Interviewer: The target is phosphohistidine phosphatase from Actinomycetota: MPTLILARHAKAEAPAPGLNDSDRALELIGRKASTRLGQVIAEAGLSPDLALVSPSVRTQQTWKLMSAALPDCDTRFEEELYETHVAGLLEVLNGAGDAETVVVVGHEPTSSAAAAHLAGPGSDKTALQRVAHGLPTGTAAVLEFDCPWSEITSRCGRLTAVLSGRDVEE

The starting nanobody, numbered sequentially like the target, is: QGQLVESGGGLVQPGGSLRLSCADAGDIDDFNIMAWYRQAPGKERELVARITFFDYTKYADFVKGRFTISRDNAKSTLYLQMNSLKPEDTAMYYCARLDTLSGSKLYWGQGTRVTVSA

The predicted pose of the binder on its target:
Amino acid sequence: MPTLILARHAKAEAPAPGLNDSDRALELIGRKASTRLGQVIAEAGLSPDLALVSPSVRTQQTWKLMSAALPDCDTRFEEELYETHVAGLLEVLNGAGDAETVVVVGHEPTSSAAAAHLAGPGSDKTALQRVAHGLPTGTAAVLEFDCPWSEITSRCGRLTAVLSGRDVEE
Amino acid sequence: QGQLVESGGGLVQPGGSLRLSCADAGDIDDFNIMAWYRQAPGKERELVARITFFDYTKYADFVKGRFTISRDNAKSTLYLQMNSLKPEDTAMYYCARLDTLSGSKLYWGQGTRVTVSA
């Protein structure tokens, strides 16, 4: 049963003159959130066996830090994830093959839009509301599917949780 | 971190090749990003290529498959293989480290000169 973790990169440095957007790095607080997000994913009993990562520096750094708490998994860098729409993200997911649990490390607004697009009957009401407001940095939506990756389409999944590496109340 | 030291520049005819090296670049921890930049007379410095801690590479559009960035962590060395050189590639070439601990600051070597002329 495929499981999808749609993660938004953690907090990055602000844009700076002369620095390409794709080269903006994580802030220190974003690094801490990335490490914690990996721990939260592991504590939820999730173990990605494939990572699909946008090639920007901030998404690569987010995944590097998340992966420290997770089993080794295949990592692929997908140019489409840097500036794409929901349809492009779905094309990348349709190619996930035999992976059981896929983590995507990407950007807003596409991450929350894809989570909302894929969420169908049986989705958690609170998670749906959180995704509708957009995913904060260092935060992930979790979806489960009853179909193979090649058949994933609108409303075919269950949005089960929103996980975050950001500081939380007790 | 060590000082970045470039070498391998020189004079070459159009269509020729050079291999640039950057020493002390291989003290790449799991987080540093390495790059080559160039600056032609009267122009601003511009990215040529970069490589991340996952060995993911990105090239400027003007490279058009002619250059290859690589690294050898065992030797602490960053490379730029430059093929099919053109006169417009004439510039000072700089090795750079993107220090992600202090606000995405670039640290530079002193540069190595590449001249492409008949």
């Amino acid at each position: 049963m495929p499981t999808l973790i749609l993660a938004r990169h953690a907090k990055a440095e602000a844009p700076a003159p002369g620095l390409n957007d794709s080269d903006r790095a994580l802030e220190l607080i974003g690094r801490k959130a990335s490490t914690r997000l990996g721990q939260v994913i592991a504590e939820a009993g999730l173990s990605p066996d494939l990572a699909l990562v946008s090639p920007s520096v901030r998404t690569q750094q987010t995944w590097k830090l998340m992966s420290a708490a997770l089993p080794d998994c295949d990592t692929r860098f997908e140019e489409e994830l840097y500036e794409t729409h929901v349809a492009g993200l779905l094309e990348v997911l349709n190619g996930a093959g035999d992976a059981e649990t896929v983590v995507v490390v990407g950007h807003e607004p596409t991450s929350s839009a894809a989570a909302a697009h894929l969420a169908g009957p049986g989705s958690d009401k609170t998670a749906l509301q959180r995704v509708a407001h957009g995913l904060p940095t260092g935060t992930a939506a979790v979806l489960e599917f009853d179909c193979p990756w090649s058949e994933i389409t609108s409303r075919c999944g269950r949005l089960t949780a929103v996980l975050s590496g950001r500081d939380v109340e007790e | 971190q060590g000082q970045l030291v470039e070498s391998g520049g020189g004079l070459v005819q159009p269509g020729g090749s050079l291999r640039l090296s950057c020493a002390d670049a291989g003290d790449i921890d799991d987080f540093n990003i390495m790059a080559w930049y160039r600056q032609a007379p009267g122009k601003e410095r511009e990215l040529v290529a970069r490589i991340t801690f996952f060995d993911y590479t990105k090239y400027a559009d003007f490279v058009k498959g002619r250059f290859t960035i690589s690294r050898d962590n065992a030797k602490s060395t960053l490379y730029l293989q430059m093929n099919s050189l053109k006169p417009e590639d004439t510039a000072m070439y700089y090795c750079a480290r993107l220090d992600t601990l202090s606000g995405s600051k670039l640290y530079w070597g002193q540069g190595t000169r590449v001249t492409v002329s008949a």

Designer: All structures and binding effects here are computed predictions, with no experimental measurements behind them.

Interviewer: The first candidate is Leu106Ile, at a binder CDR3 position with no stable target contact. Is it deleterious to binding?

Designer: No, it is predicted to be neutral. Isoleucine makes no lasting contact either, which probably explains the indifference. The starting design remains the incumbent.

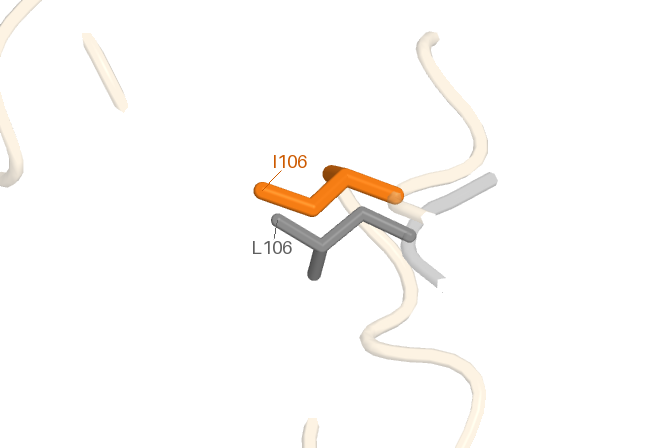
Leu106Ile is shown with the old side chain gray and the new one orange; target residues, otherwise blue, are too distant to appear. Here and below, any dashes link polar atoms that lie close in one sampled model; the text goes by what most predictions agree on, which may be fewer bonds.

Interviewer: Gly103 in CDR3 only grazes target Glu13. Is it true that Gly103Phe would leave binding unaffected?

Designer: Yes, predicted binding is essentially unaffected, so glycine stays. Binder Phe103 and Ser104 form backbone hydrogen bonds with Glu13, but these bring no evident benefit.

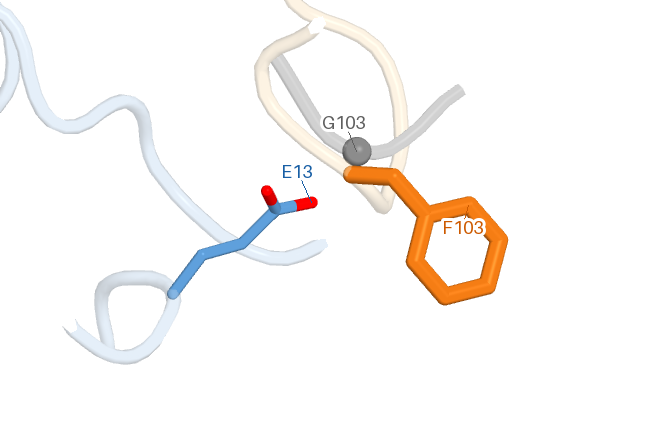
Gly103Phe is shown beside target Glu13.

Interviewer: In CDR1, Phe31 rests against target Arg31, Gln61 and Leu65; in CDR2, Arg50 forms a salt bridge with target Asp23. Is Phe31Tyr with Arg50Leu likely to gain or lose affinity?

Designer: It is predicted to lose affinity, and neither mutation is kept. Tyrosine retains only Leu65, and leucine hardly reaches Asp23. Binder Lys58 takes over the salt bridge, apparently without making up the loss. Either mutation could be responsible.

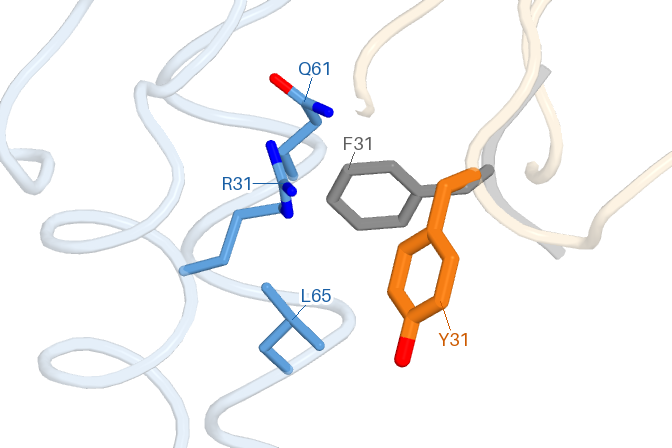
Phe31Tyr is shown with target Arg31, Gln61 and Leu65.

Interviewer: Thr52 in CDR2 touches and hydrogen-bonds to Gln60 on a target helix. Does the Thr52His variant hold on more tightly?

Designer: Seemingly not; its predicted grip loosens greatly, and it is dropped. No reliable bound arrangement emerges, so I can only suggest that the ring is too bulky here.

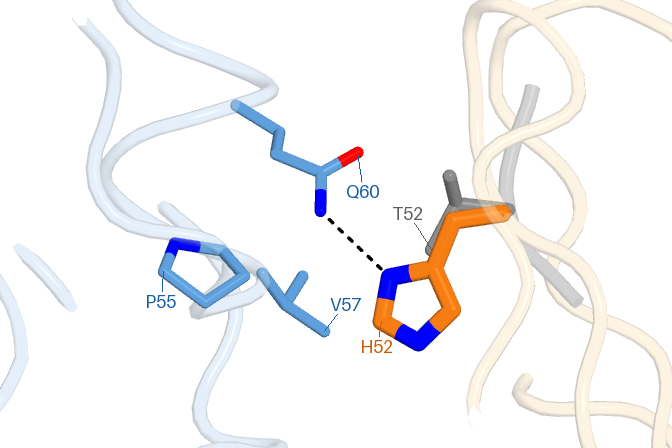
Thr52His is shown with target Pro55, Val57 and Gln60.

Interviewer: Binder Phe53 lies against target Gln60, Gln61 and Lys64, and its neighbor Phe54 against target Gln60, Trp63, Lys64 and Phe77. Does Phe53Thr with Phe54Arg make a weaker binder?

Designer: Yes, a far weaker one by prediction, so the incumbent stands. The pose is uncertain. Losing both rings plausibly removes much hydrophobic contact, and arginine may repel Lys64, but the two effects cannot be separated.

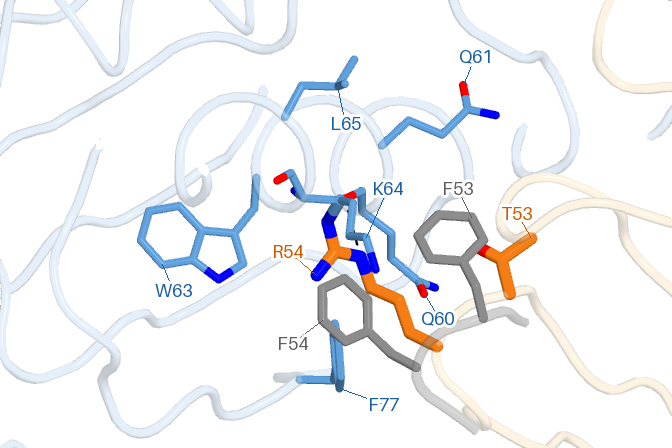
Phe53Thr and Phe54Arg are shown with target Gln60, Gln61, Trp63, Lys64, Leu65 and Phe77.

Interviewer: Phe54Met alone replaces the ring touching target Gln60, Trp63, Lys64 and Phe77. True or false: it would favor binding relative to the incumbent.

Designer: True, by a large predicted margin, and it becomes the incumbent. Methionine touches the same residues, while binder Ser104 picks up target Leu19. A flexible hydrophobic chain may fit this patch better than a rigid ring, though the contacts alone don't explain so large a gain.

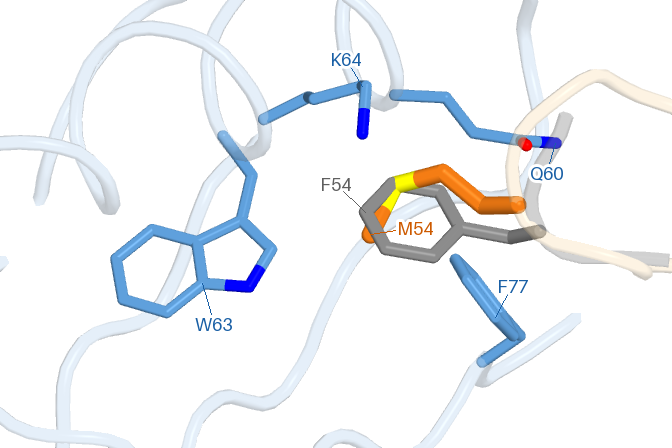
Phe54Met is shown with target Gln60, Trp63, Lys64 and Phe77.

Interviewer: Binder Phe31 contacts target Arg31, Gln61 and Leu65, while binder Ser104 hydrogen-bonds to target Glu13 and touches Leu19. Is Phe31Met with Ser104Tyr deleterious?

Designer: No, the pair is computed to be advantageous, and both join the incumbent. Methionine keeps the old partners and adds target Lys64. Tyrosine preserves the Glu13 bond, lies across target Glu13, Leu19 and Ala25, and hydrogen-bonds to Ala25's backbone. Binder Leu101 gains target Arg31, while binder Leu98 loses target Asp23. Broader coverage probably helps, but neither mutation can claim the credit alone.

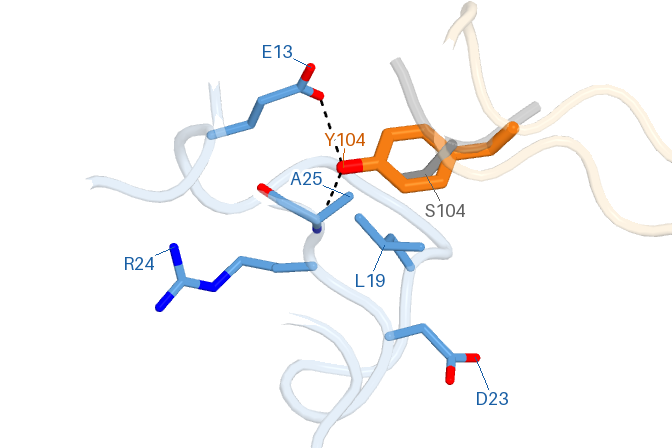
Ser104Tyr is shown with target Glu13, Leu19, Asp23, Arg24 and Ala25.

Interviewer: Would Tyr104Arg, replacing that ring against target Glu13, Leu19 and Ala25, leave binding unaffected?

Designer: Yes, essentially, according to the prediction, and tyrosine stays. Arginine loses Ala25 but keeps Leu19 and forms a salt bridge with Glu13; binder Asp29 also pairs with target Arg31. Charge pairing may offset the lost packing.

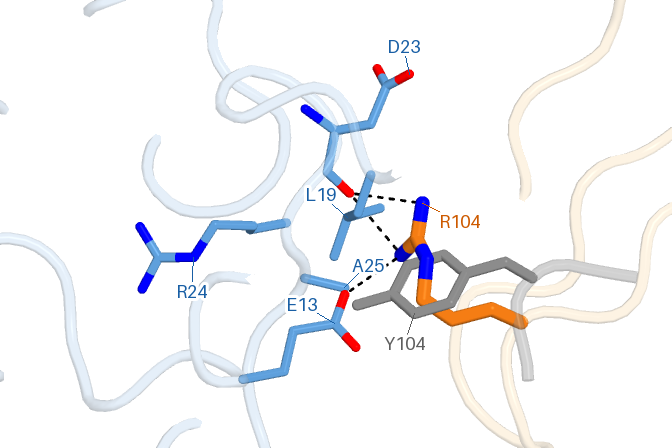
Tyr104Arg is shown with target Glu13, Leu19, Asp23, Arg24 and Ala25.

Interviewer: Tyr56 in CDR2 sits against target Pro55 and Phe77 and hydrogen-bonds to Glu79. Assess whether Tyr56Lys is likely to gain or lose affinity.

Designer: It is expected to lose affinity, so it is set aside. Lysine keeps Phe77 and forms a salt bridge with Glu79, but gives up Pro55. The ring's broad surface seems worth more than a charge pair that must compete with water.

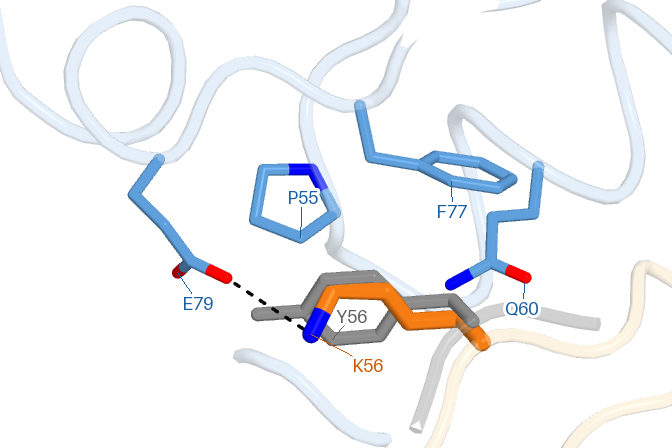
Tyr56Lys is shown with target Pro55, Gln60, Phe77 and Glu79.

Interviewer: Thr52Leu replaces the threonine bonded to target Gln60. Does this candidate hold on more tightly?

Designer: Seemingly not; its modelled grip loosens, and threonine stays. Leucine touches target Val57 and Gln60 without the hydrogen bond, and binder Met54 loses Gln60. Extra bulk probably disturbs the neighboring fit.

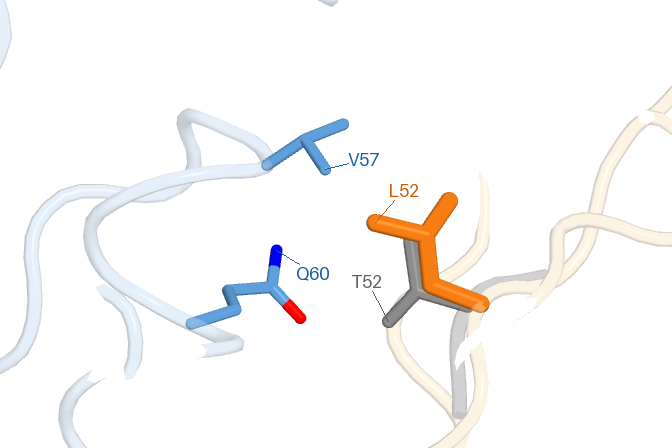
Thr52Leu is shown with target Val57 and Gln60.

Interviewer: Asp55 in CDR2 has no persistent target contact. Does Asp55Gly make the binder weaker?

Designer: No, it is predicted to be stronger, and becomes the incumbent. Glycine makes no lasting contact either, although binder Met31 gains a backbone hydrogen bond with target Gln61. Local contacts don't explain this; glycine's backbone freedom might let the loop settle better.

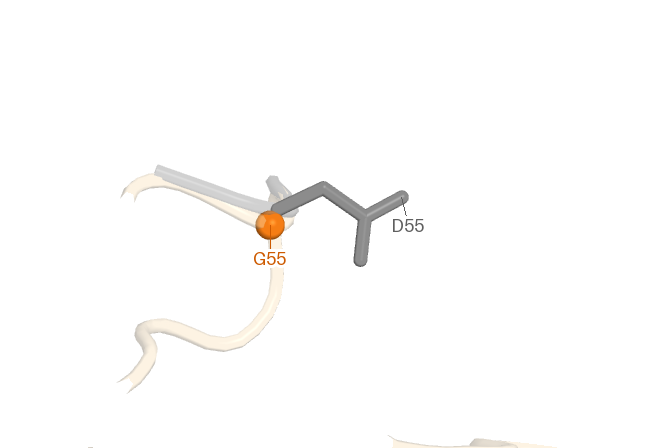
Asp55Gly is shown with no target residue near enough to draw.

Interviewer: Binder Met54 touches target Gln60, Trp63, Lys64 and Phe77, and binder Tyr104 now covers target Glu13, Leu19, Arg24 and Ala25. True or false: Met54Gln with Tyr104Ile would favor binding.

Designer: False; it is predicted to disfavor binding strongly and is discarded. Glutamine retains only Phe77, isoleucine only Leu19, and binder Leu101 loses target Arg31. Glutamine may be too polar for its patch, and isoleucine's side chain cannot hydrogen-bond, but their shares of the loss are unknown.

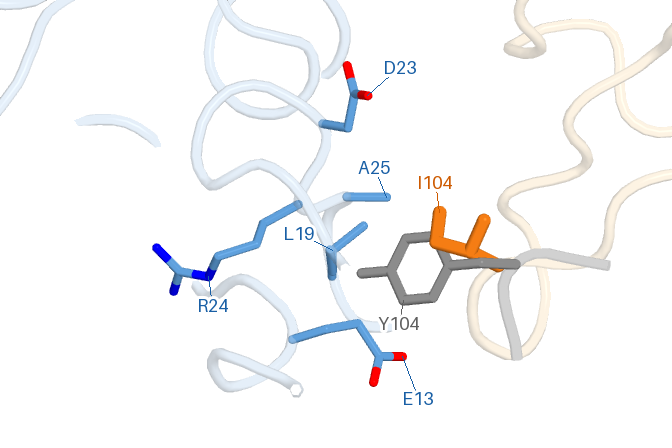
Tyr104Ile is shown with target Glu13, Leu19, Asp23, Arg24 and Ala25.

Interviewer: Lys105 in CDR3 has no consistent partner on the target. Is Lys105Pro deleterious?

Designer: Yes, severely so in the prediction, and lysine stays. Proline finds no partner either. Binder Thr100 loses its contact with target Ala25 and its hydrogen bond to Gln61, and binder Leu101 loses target Arg31. Proline's constrained backbone probably reshapes the loop.

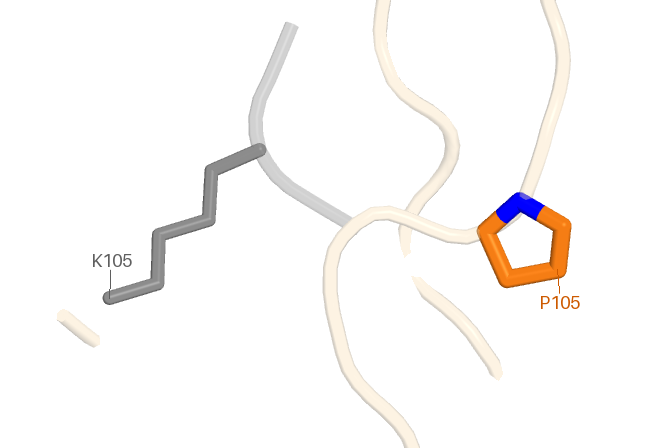
Lys105Pro is shown with the old binder overlaid on the new pose and no target residue near enough to draw.

Interviewer: Thr52Lys exchanges the small side chain bonded to target Gln60 for a long, charged one. Is it likely to gain or lose affinity?

Designer: A large loss is predicted, so the incumbent holds. Lysine forms a salt bridge with target Asp23, hydrogen-bonds to Pro55's backbone and touches Val57 and Gln60. However, the Gln60 hydrogen bond disappears, binder Met31 loses target Arg31 and its Gln61 bond, and binder Thr100 loses target Ala25. As with histidine and leucine, the site appears to resist a larger residue.

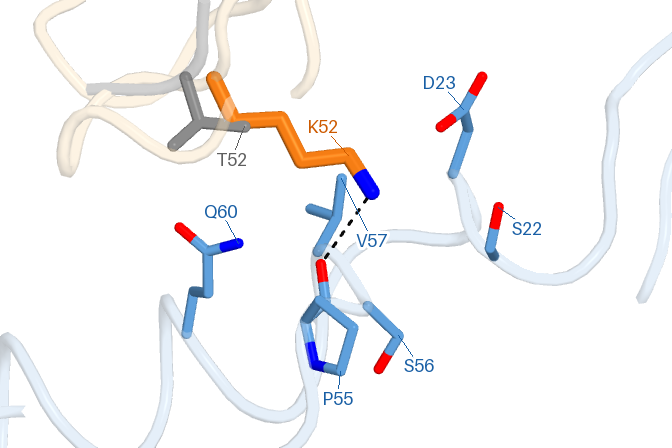
Thr52Lys is shown with target Ser22, Asp23, Pro55, Ser56, Val57 and Gln60.

Interviewer: Ile33 in CDR1 leans on target Val57. Does the Ile33Tyr variant hold on more tightly?

Designer: Seemingly not; its computed grip loosens sharply, and isoleucine stays. Tyrosine still touches Val57, so the contacts don't explain the drop. Its larger, polar-tipped ring may fit poorly.

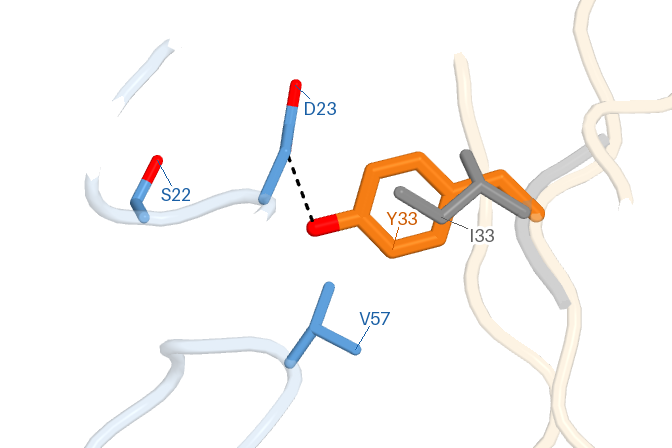
Ile33Tyr is shown with target Ser22, Asp23 and Val57.

Interviewer: Which design comes out best overall?

Designer: The one carrying Phe31Met, Phe54Met, Asp55Gly and Ser104Tyr, predicted to bind far better than the start, with a confidently modelled interface: QGQLVESGGGLVQPGGSLRLSCADAGDIDDMNIMAWYRQAPGKERELVARITFMGYTKYADFVKGRFTISRDNAKSTLYLQMNSLKPEDTAMYYCARLDTLSGYKLYWGQGTRVTVSA

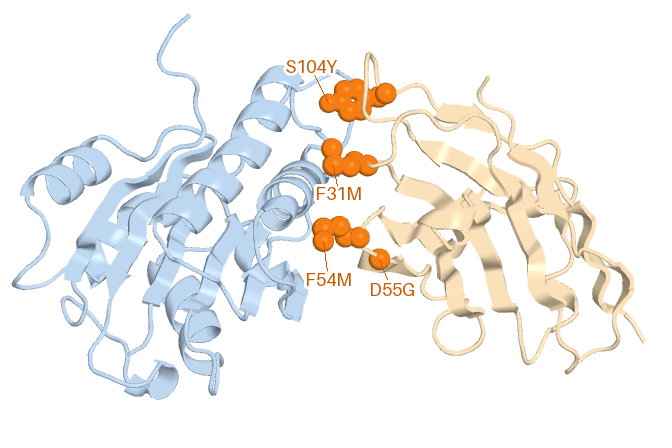
The final complex is shown with the target pale blue, the binder pale orange and side chains that differ from the start as orange spheres.

Interviewer: What does this target want from a binder?

Designer: The predictions favor hydrophobic coverage of the target's helix from Val57 to Leu65 and nearby Phe77. On the binder, that means flexible methionine at 54, compact isoleucine at 33 and tyrosine at 56, supported by Met31 and Phe53, neither of which is tested alone. Position 52 favors small, hydrogen-bonding threonine facing target Gln60, and position 55 favors glycine over aspartate.

Around target Glu13 and Leu19, binder position 104 suits a long side chain that both packs and makes polar bonds, whether tyrosine or arginine. Binder Thr100 and Leu101 engage target Arg31, and the modelled salt bridges join binder Asp29 to target Arg31 and binder Arg50 to target Asp23.

The predictions disfavor larger residues at binder position 52, tyrosine at 33, lysine at 56 and proline at 105. Polar replacements at 53 and 54 also look risky, though they appear only in paired mutations. A new salt bridge is not expected to improve binding here when it costs existing packing.